Engineer: Which surface does this minibinder cover on its target, the osmotically inducible protein OsmC from Syntrophomonadaceae?

The target sequence is: MKGVRTIDANLKTVQLTVDWEHIGVKSIARAGEQTVVEMGKGANSQSEDKGASPMETFLSSLGGCIIVFLAGLAEKRRLTINNIRIYIEGDYDPRGMSSSSSGIRPGFQQIRYQVVVDSPDNPEVIRKVIAYAVKACPIKDTIMQGTAVIETQLSQEPQMATIS

The starting binder is: SREERRRIFNELFETAVAAFRLNNAAAREPDPAKKAALRARAEVFEERVKELAKKLPTIVYFLLGSTDDGEPVVQVVN

The predicted pose of the binder on its target:
């Protein structure tokens, strides 16, 4: 008989509060002590609620995640990285956001990215570091695995209530 | 110099992005003639990337994508 759920000392929780700013669609995300991510209608919007859209912010988190792991591992292994730059794009069908469109999902259907690294170090080592960073990236893994999003967790019986 | 290497890297990156966009457009293009034209244009930028990479004293790396099971594919350009 397997145990149900216990307090798992290895799990860590990332927490955010996102507030609507009452200026068009503007919102501000806060984590911890006033970490602020501001979001708006889009980087190219000309309205007062301009600013990175949630979709742009989502893609930027993928790029930032790869850089954190790549630069971090390079530092730990005392490798020299002269530059890291990432280009990212993604496709979505805006009809999926309409209540009248059935069968078209609203999310990104494909995300494409290109990582460019300039380093004087051993090419076999640098190649492995790049591959590791991409493979270990939590944001990429979250996207690839289709991590569950749960609107409410009110079940009284974690062992008895497997909702799927 | 450090500033010159940065300028070369910036141009290399922009050139690589241009090739990347063209190849992605080609992958989605159903008309074989238009698809071939897009890839031919991408090849011009890819050759320029190789030329720019030769001017750097360092190795330039690209991540070209992943396999179907999520394994990263890394290409070295130098």
């Amino acid at each position: 008989m397997k145990g149900v759920r216990t307090i798992d000392a290895n799990l860590k929780t990332v927490q955010l509060t996102v507030d609507w700013e009452h200026i068009g669609v503007k919102s501000i995300a806060r984590a911890g002590e006033q970490t602020v991510v501001e979001m708006g209608k889009g980087a190219n919007s000309q309205s007062e609620d301009k600013g990175a859209s949630p979709m742009e912010t989502f893609l930027s988190s993928l790029g930032g995640c790869i850089i954190v792991f790549l630069a971090g591992l390079a530092e730990k292994r005392r490798l020299t990285i002269n530059n890291i730059r990432i280009y990212i794009e993604g496709d979505y069908d805006p009809r999926g956001m309409s209540s009248s469109s059935s069968g078209i999902r609203p999310g990104f259907q494909q995300i494409r990215y290109q990582v460019v690294v300039d380093s004087p170090d051993n090419p076999e080592v640098i190649r492995k570091v790049i591959a590791y960073a991409v493979k270990a990236c939590p944001i990429k893994d979250t996207i690839m695995q289709g991590t569950a999003v749960i609107e409410t967790q009110l079940s009284q019986e974690p062992q008895m209530a497997t909702i799927s | 110099s450090r500033e010159e290497r940065r300028r070369i890297f910036n141009e290399l990156f922009e050139t690589a992005v241009a090739a990347f966009r063209l190849n992605n457009a080609a992958a989605r293009e159903p008309d074989p003639a238009k698809k071939a034209a897009l890839r031919a244009r991408a090849e011009v930028f890819e050759e320029r990337v190789k030329e720019l990479a030769k001017k750097l004293p360092t190795i330039v790396y690209f991540l070209l994508g992943s396999t179907d099971d999520g394994e990263p594919v890394v290409q070295v350009v130098n």

Analyst: It covers a sheet face and the neighboring helix. The binder's first helix lies across the target's Arg85, Tyr87 and Val116. Its first strand pairs with the target's strand around Val117, and its second meets the helix bearing Ile130 and Lys135. Every residue we number above 78 is the target's. None of these binders has been made or assayed, so structures and outcomes alike are predictions.

Engineer: Take F20E. The binder's Phe20 rests on the target's Tyr87, Arg112, Tyr113 and Gln114.

Analyst: It scores below the starting design, our incumbent. Glu20 keeps only Gln114 and sits near Glu89, so lost ring packing and charge repulsion probably both count against it.

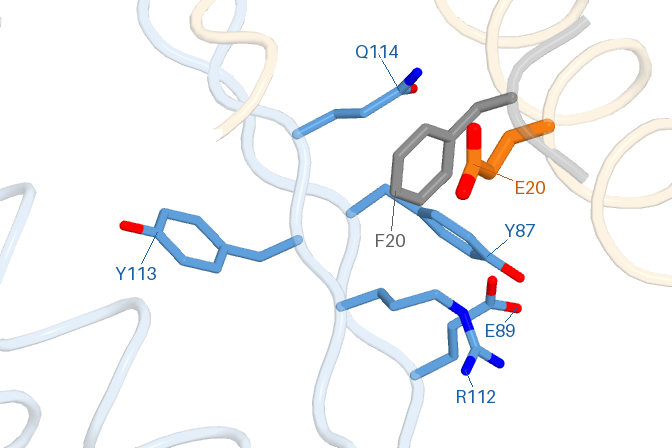
F20E amid Tyr87, Glu89, Arg112 and Gln114, with the old side chain gray, the new one orange and target residues blue. Throughout, dashed lines are the polar contacts of just the one model drawn; only those that persist from model to model count as bonds in the text.

Engineer: What about F20I with R21V? Besides Phe20, that replaces Arg21, which lies against Tyr87 and hydrogen-bonds to it.

Analyst: Predicted binding is weaker. Ile20 reaches Tyr87 and Gln114 but misses Arg112 and Tyr113, while Val21 only grazes Tyr87. The shorter side chains seem to cover too little, though their shares can't be separated.

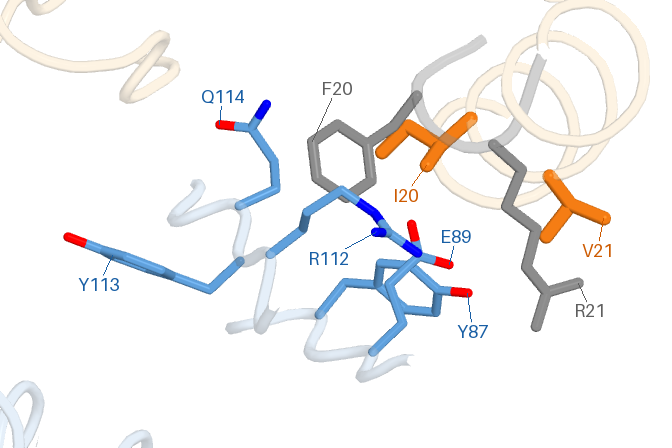
F20I and R21V beside the target's Tyr87, Arg112 and Gln114.

Engineer: And F13L? Phe13 lies over Arg85, Ile86, Tyr87 and Val116.

Analyst: That mutant is far inferior by the score. No reliable placement emerges, so there are no new contacts to read. In this design, hydrophobicity alone apparently can't replace the broad ring.

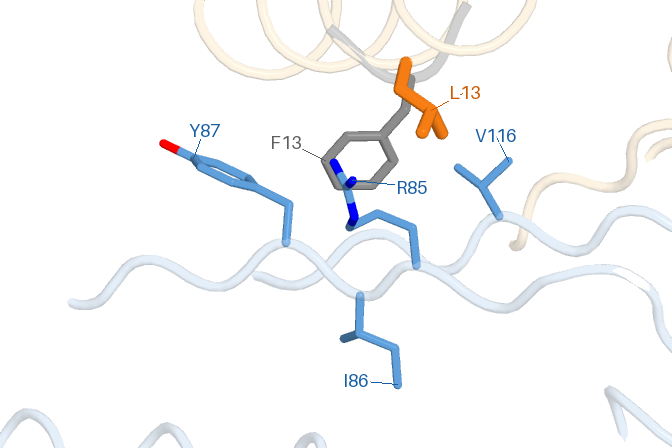
F13L with the target's Arg85, Ile86, Tyr87 and Val116.

Engineer: Consider V17Q with T58K. Val17 touches Tyr87, and Thr58 hydrogen-bonds to Asp118 while resting on Ser119 and Pro120.

Analyst: The pair scores below the incumbent. Gln17 still touches Tyr87. Lys58 bonds to Pro120's backbone but gives up Asp118 and Ser119, possibly a poor trade, although either substitution could be responsible.

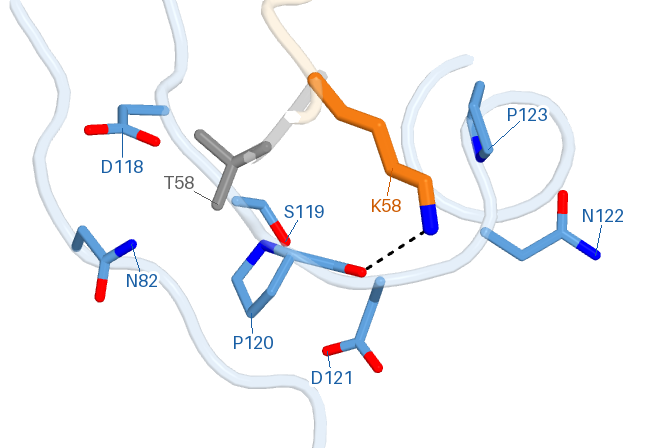
T58K near the target's Asp118, Ser119 and Pro120.

Engineer: F20Y adds a hydroxyl to the ring that spans Tyr87, Arg112, Tyr113 and Gln114. How does it fare?

Analyst: It is inferior by the score. Tyr20 gains a hydrogen bond to Glu89 but leaves Arg112 and Tyr113, as glutamate and isoleucine do. That shared loss suggests phenylalanine's fit matters more than an added polar bond.

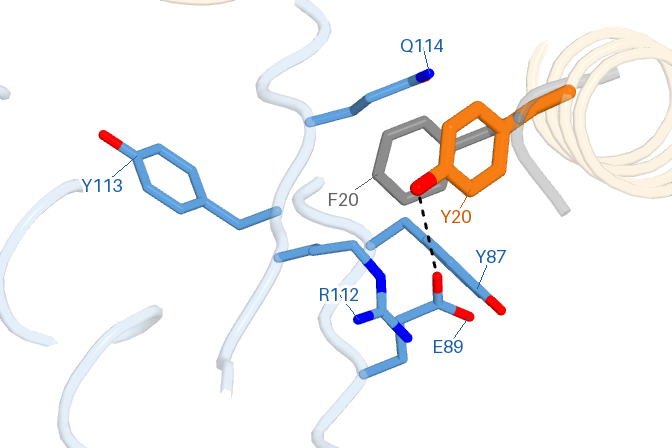
F20Y among the target's Tyr87, Glu89, Arg112 and Tyr113.

Engineer: What does N10D do, given that Asn10 hydrogen-bonds to Arg85?

Analyst: It scores about level, and the incumbent stays. Asp10 forms a salt bridge with Arg85, but the cost of shedding water around the charge may cancel the attraction.

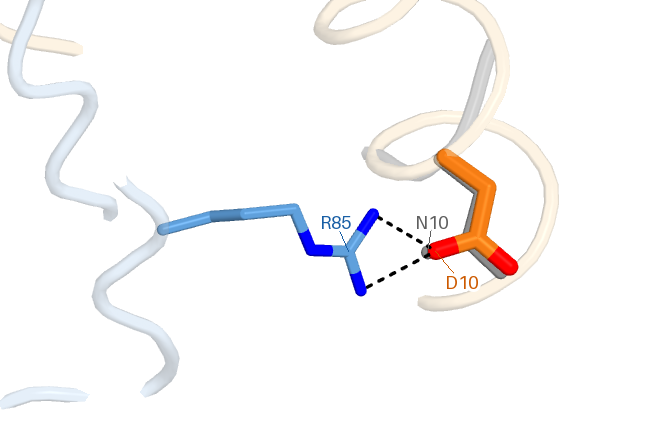
N10D beside the target's Arg85.

Engineer: How about F13R, replacing the ring on Arg85, Ile86, Tyr87 and Val116?

Analyst: Predicted binding is far weaker, and the model finds no dependable arrangement. This incumbent may be unable to absorb both the loss of the ring and a positive charge near Arg85.

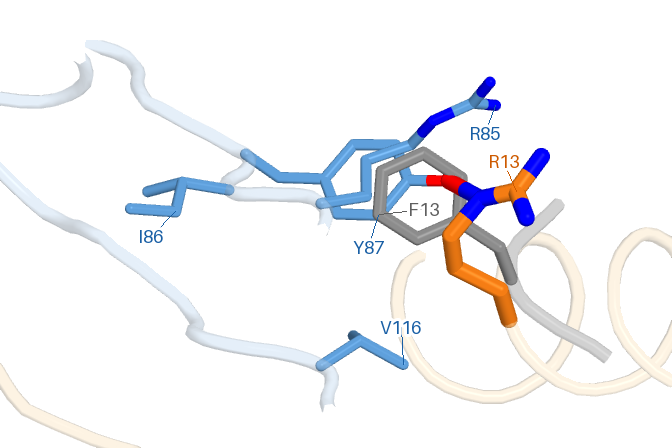
F13R with the target's Arg85, Ile86, Tyr87 and Val116.

Engineer: Now F9W, I59R and L64S together. Phe9 contacts Asn83, Arg85, Val116 and Asp118. Ile59 pairs with Ser119 through the backbone and touches Pro123, while Leu64 has no consistent partner.

Analyst: This mutant is superior by the score and becomes the incumbent, with all three carried forward. Trp9 keeps the old contacts and adds Val117, Arg59 preserves its predecessor's, and Ser64 stays unengaged. The binder's Tyr61 also reaches Arg127. The larger ring may fill the surface better, but no substitution is isolated.

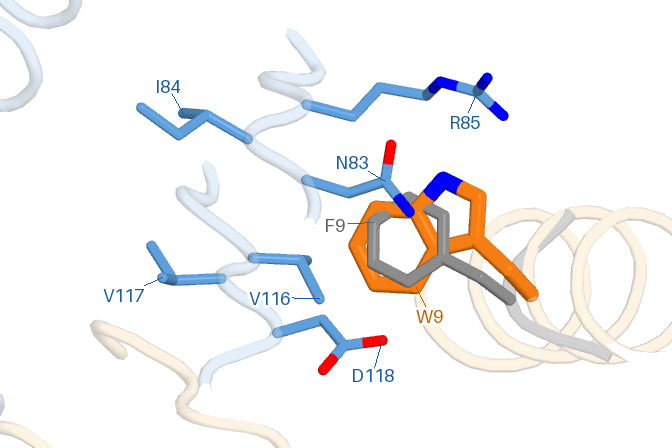
F9W against the target's Asn83, Arg85, Val116, Val117 and Asp118.

Engineer: What of F20I with L63F? Phe20 has its patch around Tyr87. Leu63 sits against Tyr113, Val115, Ile130 and Val134, and pairs with Val115's backbone.

Analyst: It scores far below the incumbent. Ile20 again misses Arg112 and Tyr113. Phe63 keeps the backbone bond but swaps packing on Val115 for Ala131, which the binder's Val74 loses. The ring may crowd the groove between strand and helix, compounding the loss at position 20.

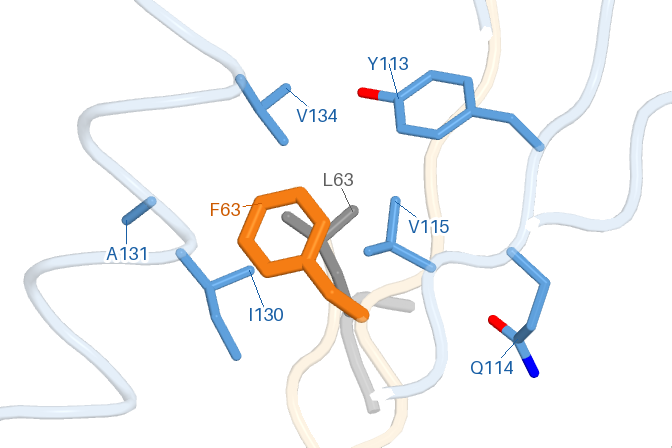
L63F among the target's Tyr113, Val115, Ile130, Ala131 and Val134.

Engineer: And R21I with L56N? Arg21 leans on Tyr87, and Leu56 just brushes Asp118.

Analyst: Predicted binding is essentially unchanged, so neither is kept. Ile21 still contacts Tyr87, Asn56 hydrogen-bonds to Asp118, and the binder's Thr58 bonds to Asn82. These peripheral bonds may merely replace bonds to water.

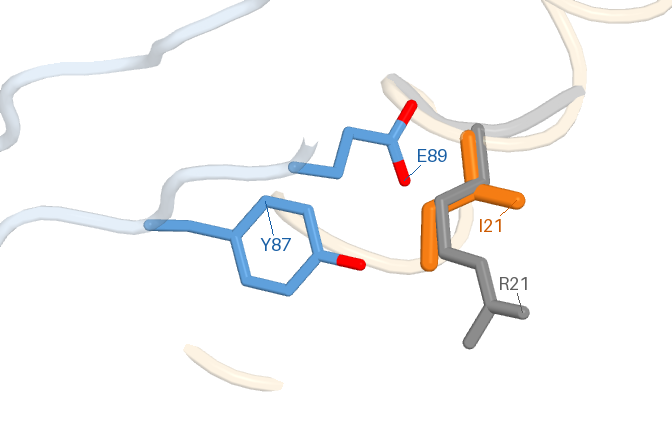
R21I near the target's Tyr87 and Glu89.

Engineer: Take R6Q with R59Y. Arg6 has no regular target contact, and Arg59 pairs with Ser119 and touches Pro123.

Analyst: Predicted binding is stronger, and both enter the incumbent. Gln6 skims Asn83 and Arg85, and Tyr59 keeps the same partners. The binder's Leu63 loses Ile130, and its backbone bond shifts from Val115 to Gln114. Removing a positive charge near Arg85 could help, as could a ring against proline, but the contacts don't settle it.

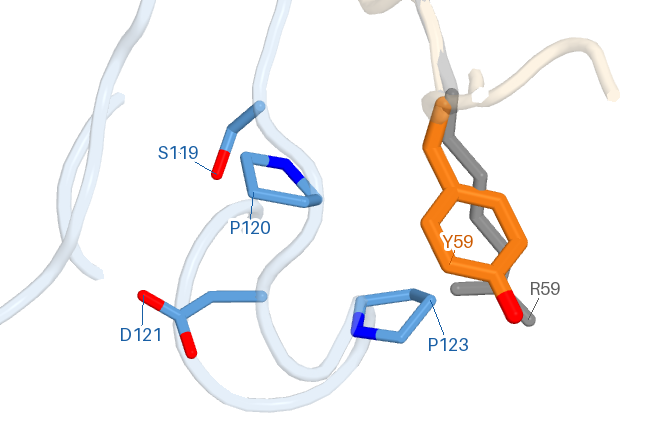
R59Y beside the target's Ser119, Pro120 and Pro123.

Engineer: What about Y61L with E71Y? Tyr61 pairs with Val117 and packs against it, Pro123, Ile126, Arg127 and Ile130. Glu71 forms a salt bridge with Lys135.

Analyst: The mutant is inferior by the score. Leu61 retains the backbone bond but no longer packs against Val117, and Tyr71 finds no lasting partner. Either the reduced packing or the missing salt bridge could explain it.

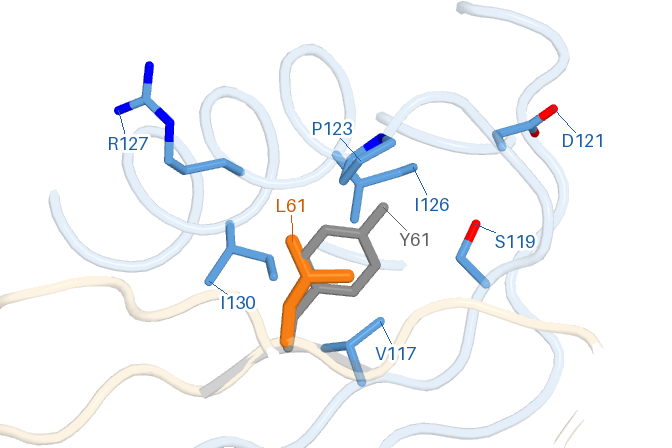
Y61L among the target's Val117, Pro123, Ile126, Arg127 and Ile130.

Engineer: Then F13D with R21I? Phe13 covers Arg85, Ile86, Tyr87 and Val116, while Arg21 touches Tyr87 and now forms a salt bridge with Glu89.

Analyst: It scores far below the incumbent. Asp13 makes a salt bridge with Arg85 but abandons the rest of the patch, and the binder's Asn10 loses its bond to Arg85. Ile21 keeps only Tyr87. Since R21I appears in a neutral pair earlier, Asp13 is the likelier cause.

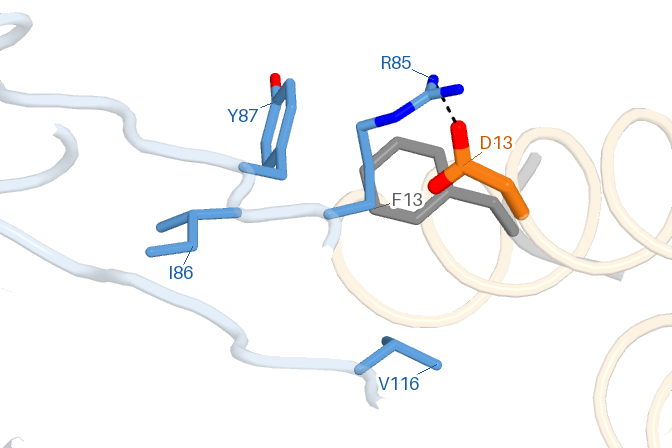
F13D with the target's Arg85, Ile86, Tyr87 and Val116.

Engineer: How do Y61R and F62L fare? Tyr61 lies between Val117 and the target's helix, and Phe62 rests on Val116.

Analyst: Predicted binding is weaker. Arg61 keeps the backbone pairing but packs only against Pro123 and Ile130, while Leu62 still meets Val116. The binder's Glu71 also loses its salt bridge. A flexible, charged side chain probably suits this largely nonpolar pocket poorly, though it isn't changed alone.

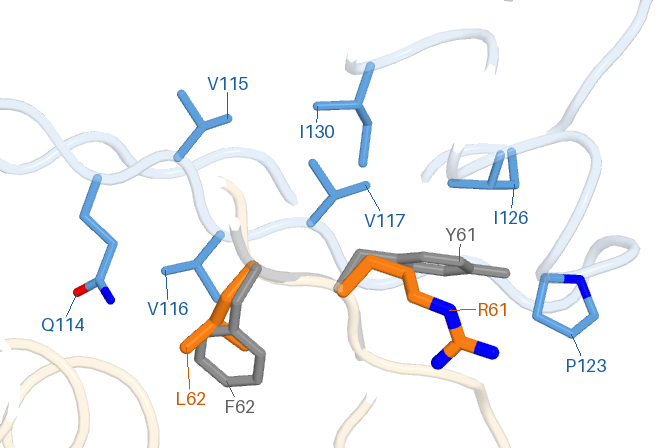
Y61R and F62L near the target's Val116, Val117, Pro123 and Ile130.

Engineer: What does F13R do in the present incumbent, where Phe13 still covers Arg85, Ile86, Tyr87 and Val116?

Analyst: Here it scores about the same and isn't kept. Arg13 touches only Arg85, despite their like charges. Elsewhere the binder's Glu14 forms a salt bridge with Arg85, Trp9 reaches Ile84, and Ala16's backbone bonds to Gln114. These may compensate, which suggests that the cost of a substitution depends on the design around it.

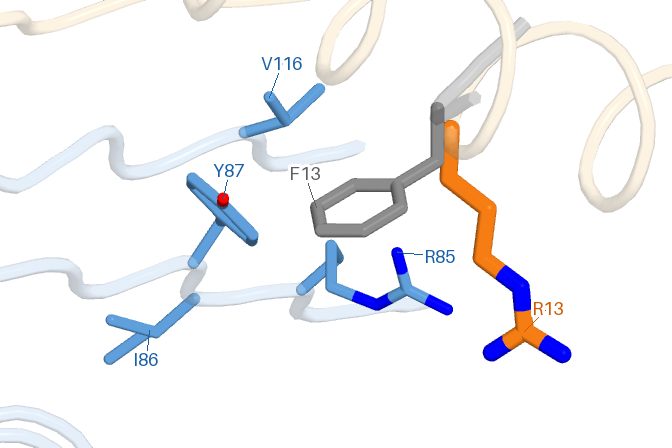
F13R beside the target's Arg85, Tyr87 and Val116.

Engineer: Consider V17F, Y61F and F62Y. Val17 touches Tyr87, Tyr61 occupies the pocket by Val117 and Ile130, and Phe62 meets Val116.

Analyst: The combination is inferior by the score. Phe17 spreads over Arg85, Ile86, Tyr87, Gln114 and Val116, while the binder's Phe13 loses Tyr87. Phe61 retains its contacts, but Tyr62 only skims the target's strand. The new ring at 17 may compete with its neighbors for the same surface.

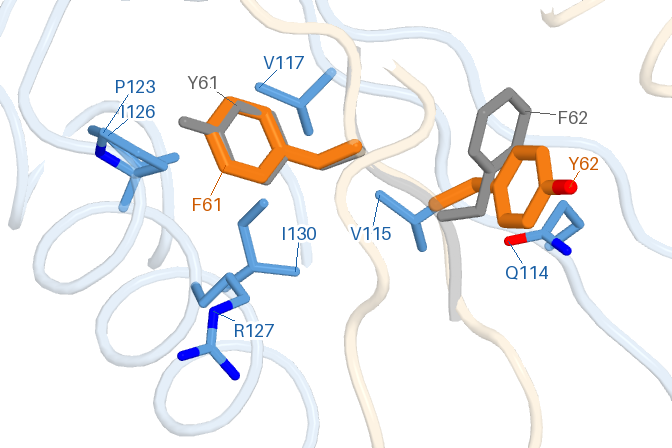
Y61F and F62Y near the target's Gln114, Val115, Val117 and Ile130.

Engineer: And V60Q? Val60 makes only glancing contact with Val116 and Val117.

Analyst: It scores above the incumbent and replaces it. Gln60 lies against Asp118 and hydrogen-bonds to it, and the binder's Tyr61 gains a bond to Asp121's backbone. Although Trp9 loses Val117 and Thr58 packs less against Asp118, the longer, polar side chain appears to put an underused position to work.

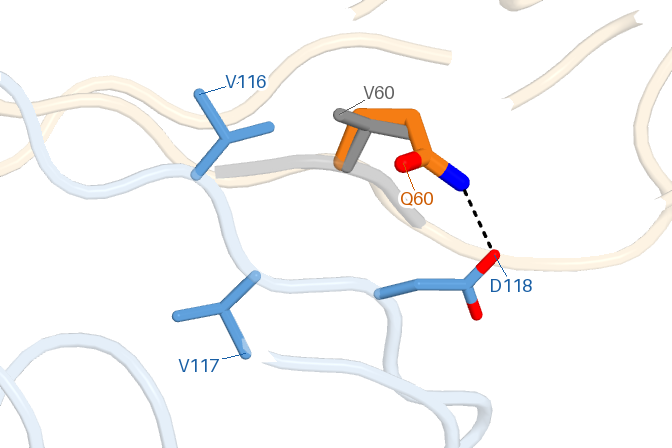
V60Q beside the target's Val116, Val117 and Asp118.

Engineer: What about F13D with L63I? Phe13 holds its patch from Arg85 to Val116. Leu63 touches Tyr113, Val115 and Val134, with a backbone bond to Gln114.

Analyst: Predicted binding is far weaker, and no trustworthy complex emerges. Aspartate at 13 again accompanies a large drop, so it is a likely contributor, while isoleucine's share is unknown.

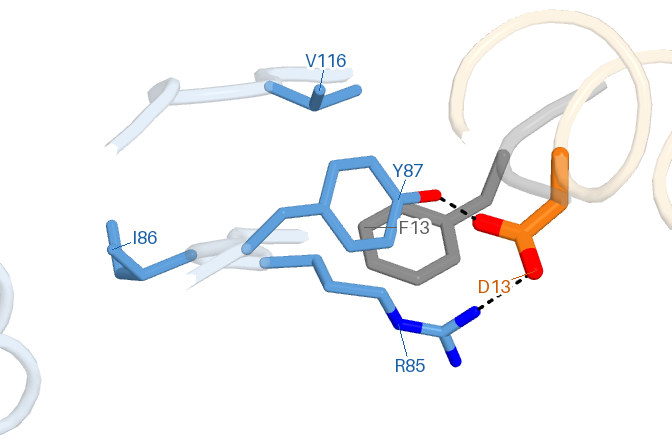
F13D amid the target's Arg85, Ile86, Tyr87 and Val116.

Engineer: So which design is best overall?

Analyst: The V60Q mutant, which differs from the start by R6Q, F9W, I59Y, V60Q and L64S. It scores far above the starting design, and its interface is predicted with confidence.

Its sequence is: SREERQRIWNELFETAVAAFRLNNAAAREPDPAKKAALRARAEVFEERVKELAKKLPTYQYFLSGSTDDGEPVVQVVN

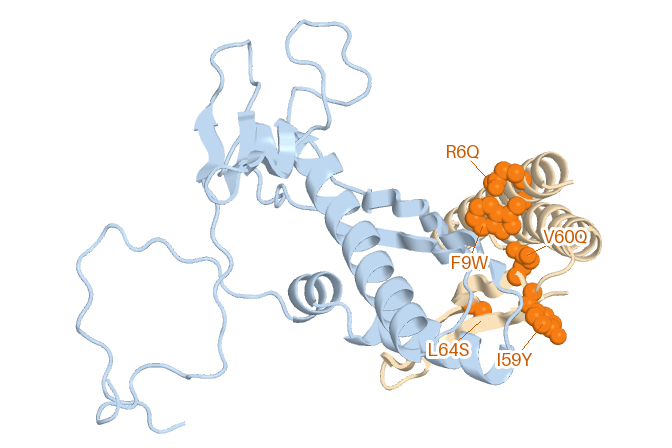
The final complex, with the target pale blue, the binder pale orange and side chains that differ from the start as orange spheres.

Engineer: What does this target want from a binder?

Analyst: The predictions favor aromatic cover on the sheet face: Trp9 by Val116 and Asp118, Phe13 across Arg85 and Tyr87, and Phe20 reaching Arg112 and Tyr113. They also favor a paired strand, with Tyr59 by Pro123, Gln60 bonding to Asp118, and Tyr61 and Leu63 filling the nonpolar groove beside the target's helix. Along that helix, the best design keeps the binder's Pro72 and Val74 for packing and Glu71 opposite Lys135. Support is firmest for Phe13, Phe20 and Gln60, where single substitutions inform us.

The predictions argue against trading the rings at 13 and 20 for smaller side chains or new polar bonds, though one design tolerates arginine at 13. More tentatively, they discourage extra bulk at 17 or 63 and a nonaromatic residue at 61. An added hydrogen bond or salt bridge seems most useful when the main packing stays intact, and even then it may bring no predicted gain.